How can a small protein cover a broad, greasy surface without stranding the polar groups scattered across it? That is the problem posed by this site on a bacterial DUF302 domain-containing protein. Its helices, strands and loops present aromatic and aliphatic side chains alongside asparagines, charged residues and backbone groups, which need new partners if a binder displaces their water.

Target sequence: MSYGFEKQTDLPFGRALEVVSEELKKEGFGILTEIDVKEKFREKLGIDFKKYIILGACNPPLAHQAILAEENIGLMLPCNVIVYEKEKGTGIAVIKPTAAMGMIANEKLRGVAEEVEAKLRKVFDSIP

Starting minibinder, 63 residues: PLSPEEMLEFTAKAMLMTPDEVREEQQALMNLGFMPEIAIFILFKEFLEADPEDVRRQAEARQ

A model of the two together, with the target as the first chain:
């Protein structure tokens, strides 16, 4: 995945979600949003779907710097972390800010994005 | 995970838009510098959070 880090863990879904949340908090990310895609698909489309959660993670000092550098970056915020059910274990995907924002020509934003990405990589690597 | 194509189809259905209308919105975001896959993910999240009454109102105004 060119715009994100992606792996599978042997942890069951509920444990994976807990570990992801804990590691995000260790790196200064608050979880601002949680979208239950399974529930939303049932509610809006009337279909059954696998467990699929989109977490919106925010490191407030870095988010503030990003918005000051590029006002429209708010369309990408908060940083998305996806946890989803697989036949065996759990899938985890974490946004790569530098890849996602790389088409935006803004050097100040790039510096912030690199710092955010380093922290998100640490979170991703910490999941078994 | 969901593919960009799957996200586009779900978004069109949920937002009462044609796939081409969704691609036009995607292009507008790409003009701001977002990758195609990121642009469709933004629109996908918008559908997940959208108020159904607002969606219907916008679709009616689009006629």

Every effect described rests on how a structure prediction model rates the interface, so structures and outcomes alike are computed, not measured. Each design in this ranked series is made from the best so far, called the reference, and compared with it. Mutations always refer to the binder.

What happens when the starting design receives P1S, A14G and A50S?

Result: The design is predicted to bind far better and becomes the reference, carrying all three mutations forward. Binder S1 lies against target Y84 as the proline did, G14 in helix 1 still only grazes target L45, and loop residue S50 keeps the backbone hydrogen bond to target K44. Binder F47 gains contact with target L45, but such similar contacts do not explain so large a gain.

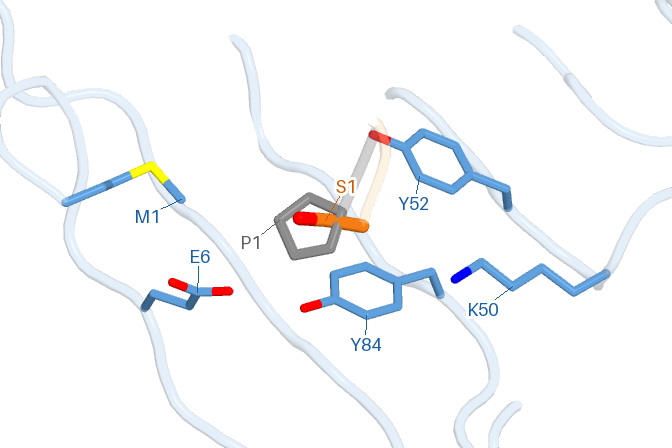
P1S near target E6, K50, Y52 and Y84, with the old side chain in gray, the new one in orange and target residues in blue. Only one of the repeated predictions is pictured each time, with dashes for its possible hydrogen bonds; a bond that most other predictions lack is treated as absent in the text.

How does the binder respond to K13L in helix 1 with F44L and L48Q in helix 3?

Result: These mutations are predicted to weaken binding greatly. In the reference, binder K13 rests on target L45, binder F44 on target F41, and binder L48 among target I35, V37, K40 and F41. The variant cannot be placed reliably. A polar glutamine in that largely nonpolar patch is a plausible cause, though it is not tested alone.

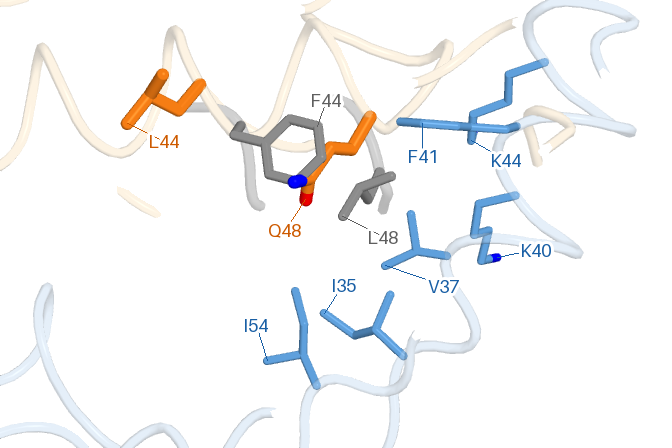
L48Q and F44L, laid onto the reference pose, near target I35, V37, K40 and F41.

What about F34W in the loop before helix 3, with F41W and F47L in the helix itself?

Result: This design scores far below the reference. Binder W34 adds target I73, A100 and M101 to its neighbors, and W41 adds a hydrogen bond to target N80. However, binder L47 only brushes target K44, where phenylalanine covered target F41, K44 and L45, and binder M35, K45 and L48 also lose contacts. The bulkier rings may gain their contacts at the expense of the overall fit.

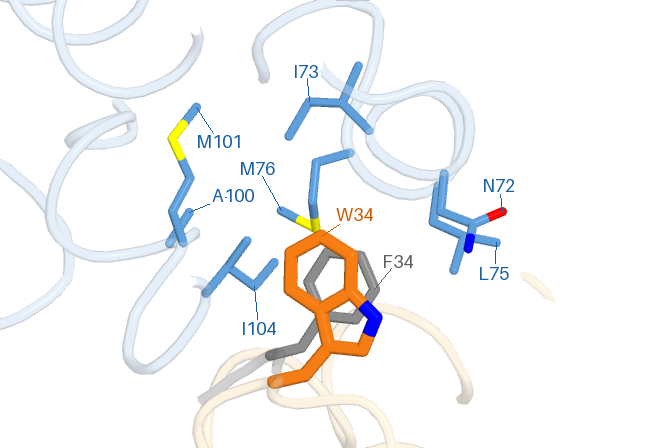
F34W among target I73, L75, M76, A100, M101 and I104.

Where do the loop mutations L2V, G33Y and M35T lead?

Result: Together they are predicted to impair binding. Binder V2 keeps target F49 and Y52. Y33 reaches target E70 and I104 and hydrogen bonds to the backbone of target I73, where glycine made little contact. Binder T35, though, gives up methionine's packing against target Y3 and A100, suggesting that a short, polar side chain covers that surface poorly.

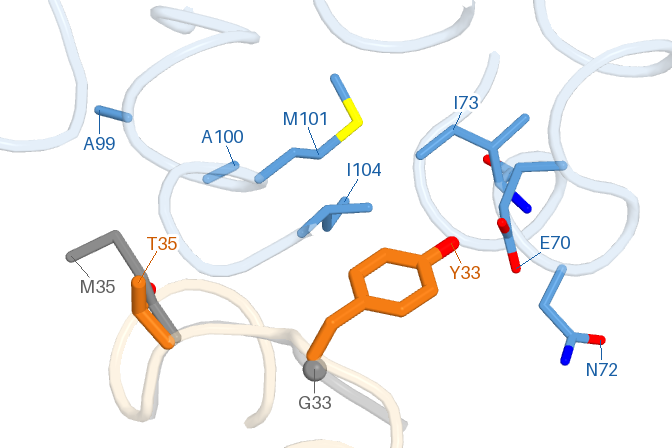
G33Y and M35T near target E70, I73, A99, A100 and I104.

Does it matter if helix 1 takes P4H and F10M while helix 2 takes L29I?

Result: The variant is predicted to bind worse. Binder position 4 has no lasting target contact either way, and position 29 still only skims target L75. Binder M10 retains target F41 and L45 but loses I47, so a flat ring may span this patch better than a flexible chain. Elsewhere, binder I38 loses target M76, while binder L2 and F34 gain contacts.

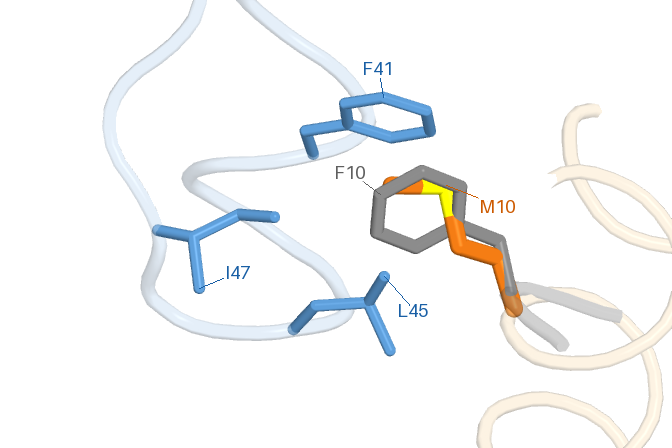
F10M beside target F41, L45 and I47.

What follows from pairing M35F with K45V in helix 3?

Result: The pair is predicted to diminish binding sharply. Binder K45 lies along target I35 and hydrogen bonds to target N80, whereas valine hardly reaches the surface and has no side-chain donor. Binder F35 also trades target Y3 and A100 for A99 and G102. Leaving the asparagine without its partner is probably costly, but either mutation could contribute.

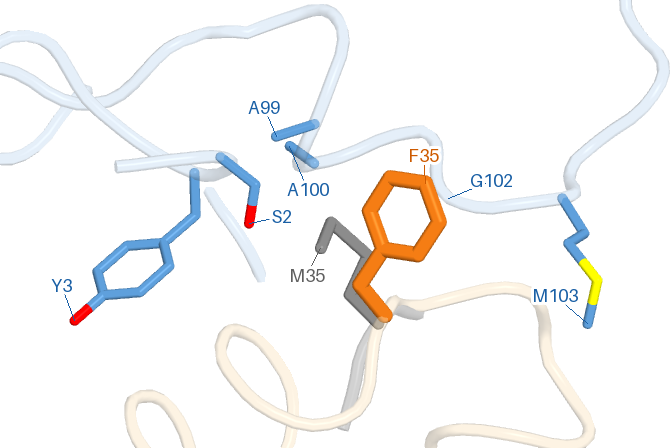
M35F near target Y3, A99, A100 and G102.

How does F10M fare alongside M35P?

Result: This combination scores below the reference. Binder M10 again loses target I47, while P35 keeps target Y3 but exchanges A100 for G102. Both designs containing F10M lose the same contact and fall behind, which supports phenylalanine here without isolating its effect.

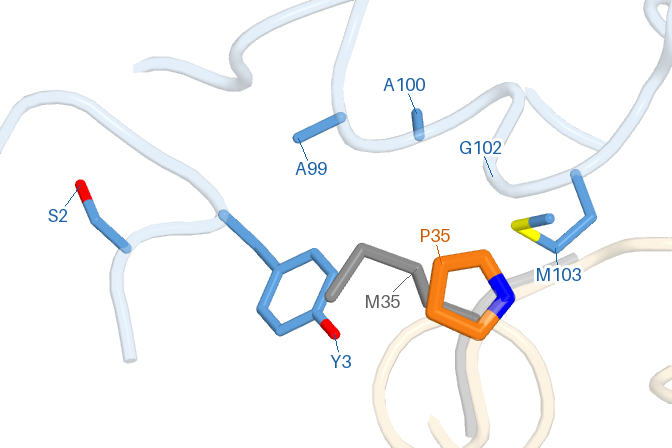
M35P near target Y3, A99, A100 and G102.

What if L2V is combined with F34Y?

Result: The mutations are predicted to weaken binding. Binder V2 still meets target F49 and Y52. Y34 preserves the ring's contacts with target L75, M76 and I104 and adds a hydrogen bond to the backbone of target N72. The contacts do not explain the decline, although a new hydrogen bond need not repay the cost of stripping water from a hydroxyl.

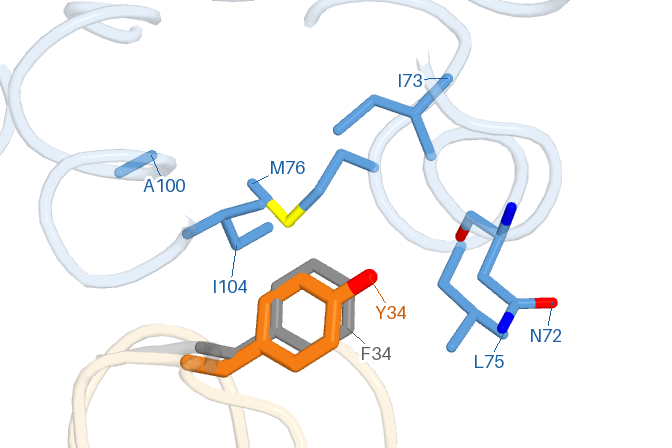
F34Y among target N72, L75, M76 and I104.

What is the effect of L2A and L48F together with L32F in helix 2?

Result: The design is predicted to bind far worse. It has no dependable modelled placement, so only the old contacts offer clues. Alanine would offer target F49 and Y52 less surface than binder L2 does, and a ring at binder position 48 may crowd target I35, V37, K40 and F41. Binder L32 makes only glancing contact with target L75 and I104.

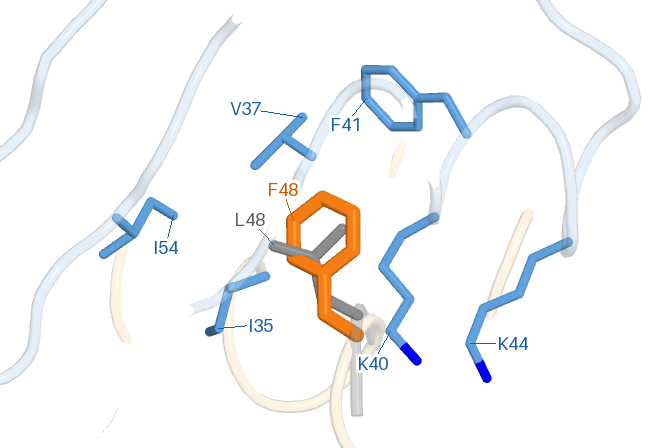
L48F near target I35, V37, K40 and F41.

How do P4W, G33V and the helix 3 mutation E37M compare with the reference?

Result: They are predicted to impair binding severely, and the binder's position becomes uncertain. In the reference, binder P4 makes no consistent contact, G33 sits just within reach of target M103 and I104, and E37 leans on target Y3. Branched valine may strain a loop suited to glycine, or the glutamate may matter; this design cannot separate the two.

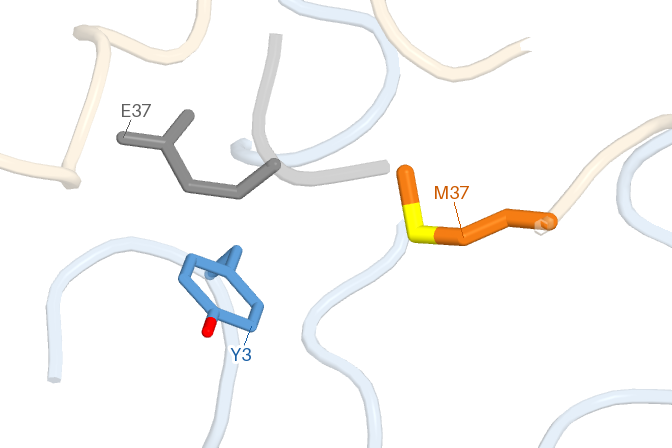
E37M, laid onto the reference pose, beside target Y3.

What happens when L32F is paired with L2I?

Result: This pair is predicted to improve binding, and both mutations pass into the new reference. Binder I2 keeps target F49 and Y52 and also reaches target F41. Binder F32 settles against target E70, N72 and I104, where leucine scarcely made contact. Broader packing plausibly helps, though neither mutation can take sole credit. The earlier setback with L32F now looks more attributable to L2A or L48F.

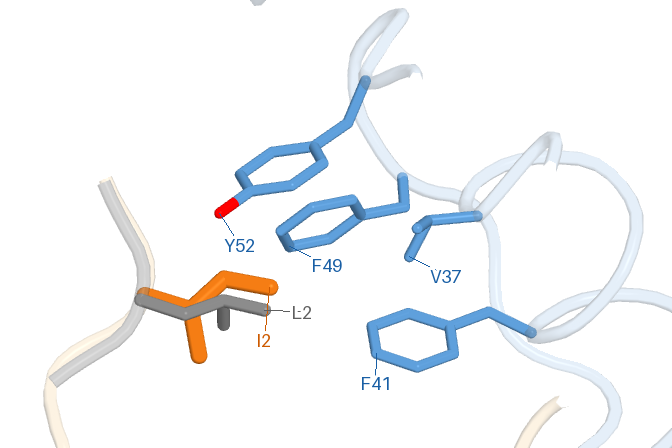
L2I among target V37, F41, F49 and Y52.

What does E37V do on its own?

Result: It is predicted to diminish binding greatly. Binder E37 rests against target Y3, and with valine no trustworthy arrangement of the complex emerges. Glutamate can lay its methylene groups against a ring while keeping its charge in water. Valine is shorter, uncharged and less comfortable in a helix, any of which might matter.

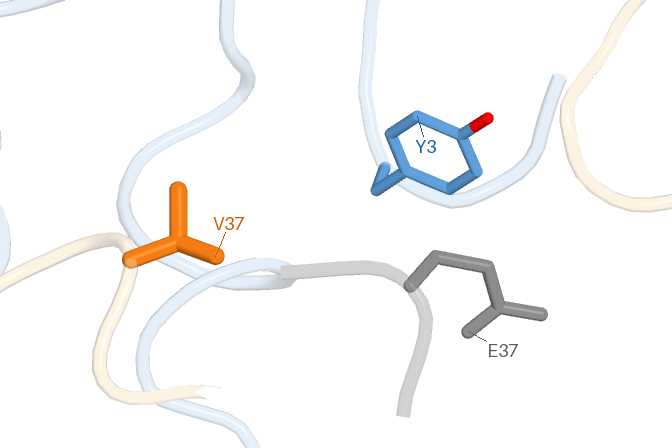
E37V, laid onto the reference pose, beside target Y3.

And what of E37Y, accompanied by I42M in the same helix?

Result: The design scores far below the reference. Binder E37 and I42 contact target Y3 and L75 respectively, but their replacements cannot be located with confidence. Designs with methionine, valine and tyrosine at position 37 all fall far behind, suggesting that glutamate's charge or shape supplies something that hydrophobic bulk does not.

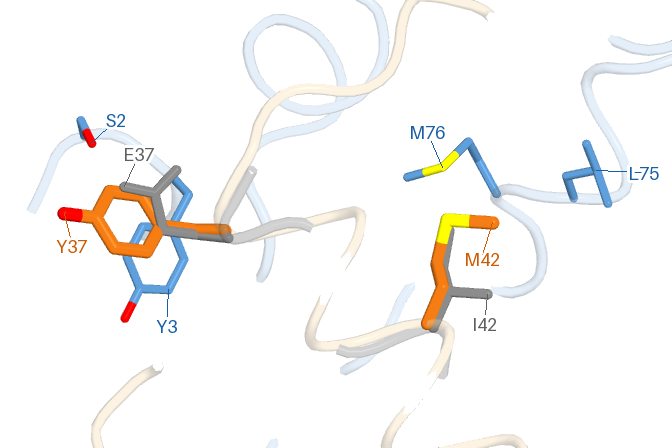
E37Y and I42M with target S2, Y3, L75 and M76.

How does I38Y, in helix 3, affect the interface?

Result: This mutation is predicted to strengthen binding and joins the reference. Isoleucine contacts target Y3 and A100, and tyrosine keeps both while extending to target M76 and I95, probably filling spare nonpolar space. Binder M35 gains a backbone hydrogen bond with target A100, binder F41 reaches target Y3, and binder K45 reaches target I54. Binder I2 and M35 lose target F41 and Y3 respectively, but the net gain belongs to this single mutation.

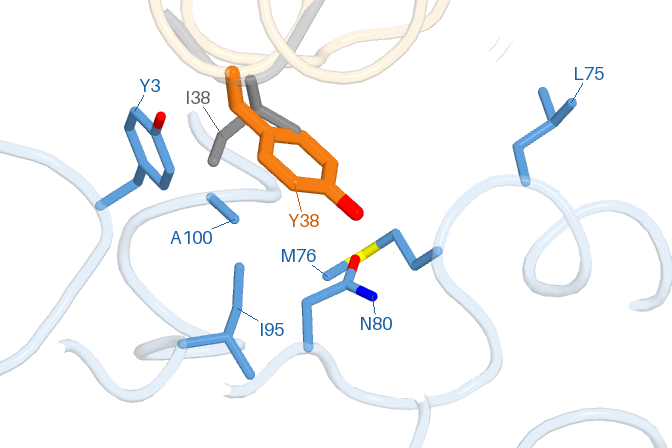
I38Y among target Y3, M76, I95 and A100.

What comes of the lone loop mutation G33M?

Result: The variant is predicted to bind far worse. In the current reference, binder G33 forms a backbone-to-backbone hydrogen bond with target M103; with methionine, the docking is unresolved. Glycine may permit a turn or close approach that side chains hinder, consistent with the poorer designs containing tyrosine or valine here.

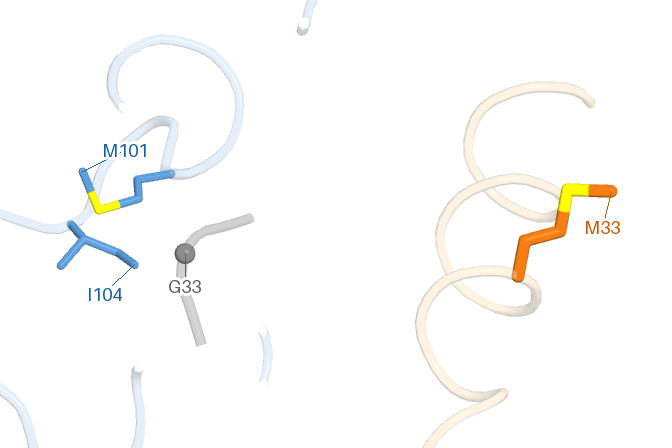
G33M, laid onto the reference pose, near target M101 and I104.

How do F32V and M35F behave together?

Result: They are predicted to weaken binding substantially. Binder F32 now lies against target N72 and L75, whereas valine merely grazes target I104. Binder F35 contacts target A99, A100 and G102 but lacks methionine's backbone hydrogen bond to A100. Binder F41 also loses target Y3, and S50 loses a hydrogen bond to target K44. Reduced packing and a shifted loop may both contribute.

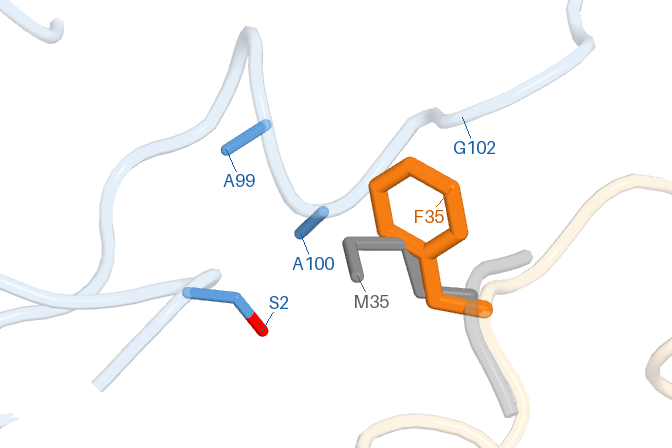
M35F near target S2, A99, A100 and G102.

The best design overall is the reference established by I38Y. It carries P1S, L2I, A14G, L32F, I38Y and A50S, has a confidently modelled interface, and is predicted to bind far better than the start.

Final sequence: SISPEEMLEFTAKGMLMTPDEVREEQQALMNFGFMPEYAIFILFKEFLESDPEDVRRQAEARQ

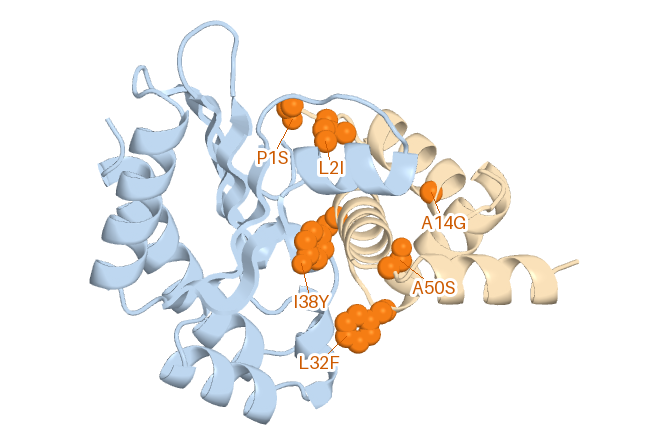
The final complex, with the target in pale blue, the binder in pale orange and side chains that differ from the start as orange spheres.

The predictions favor a fitted hydrophobic face on binder helix 3. Y38 spans target Y3, M76, I95 and A100; binder F41 covers target I54, N80 and I82; and binder F44, F47 and L48 gather around target F41. Long polar side chains complete this face, with binder E37 against target Y3 and binder K45 hydrogen bonded to target N80.

Just before that helix, they favor phenylalanines at binder positions 32 and 34 near target L75, then G33 and M35 with backbones paired to target M103 and A100. Toward the amino terminus, binder I2 suits target F49 and Y52, and binder F10 suits target F41, L45 and I47.

The firmest preferences, from single mutations, are glycine at binder position 33, glutamate at 37 and tyrosine at 38. More tentatively, the combined mutations argue against shrinking binder F10, F32, K45 or F47, enlarging F34 or F41, replacing M35, or putting a polar or aromatic residue at position 48. The predictions favor added bulk where it extends the packing while preserving the loop backbone and the existing polar partnerships.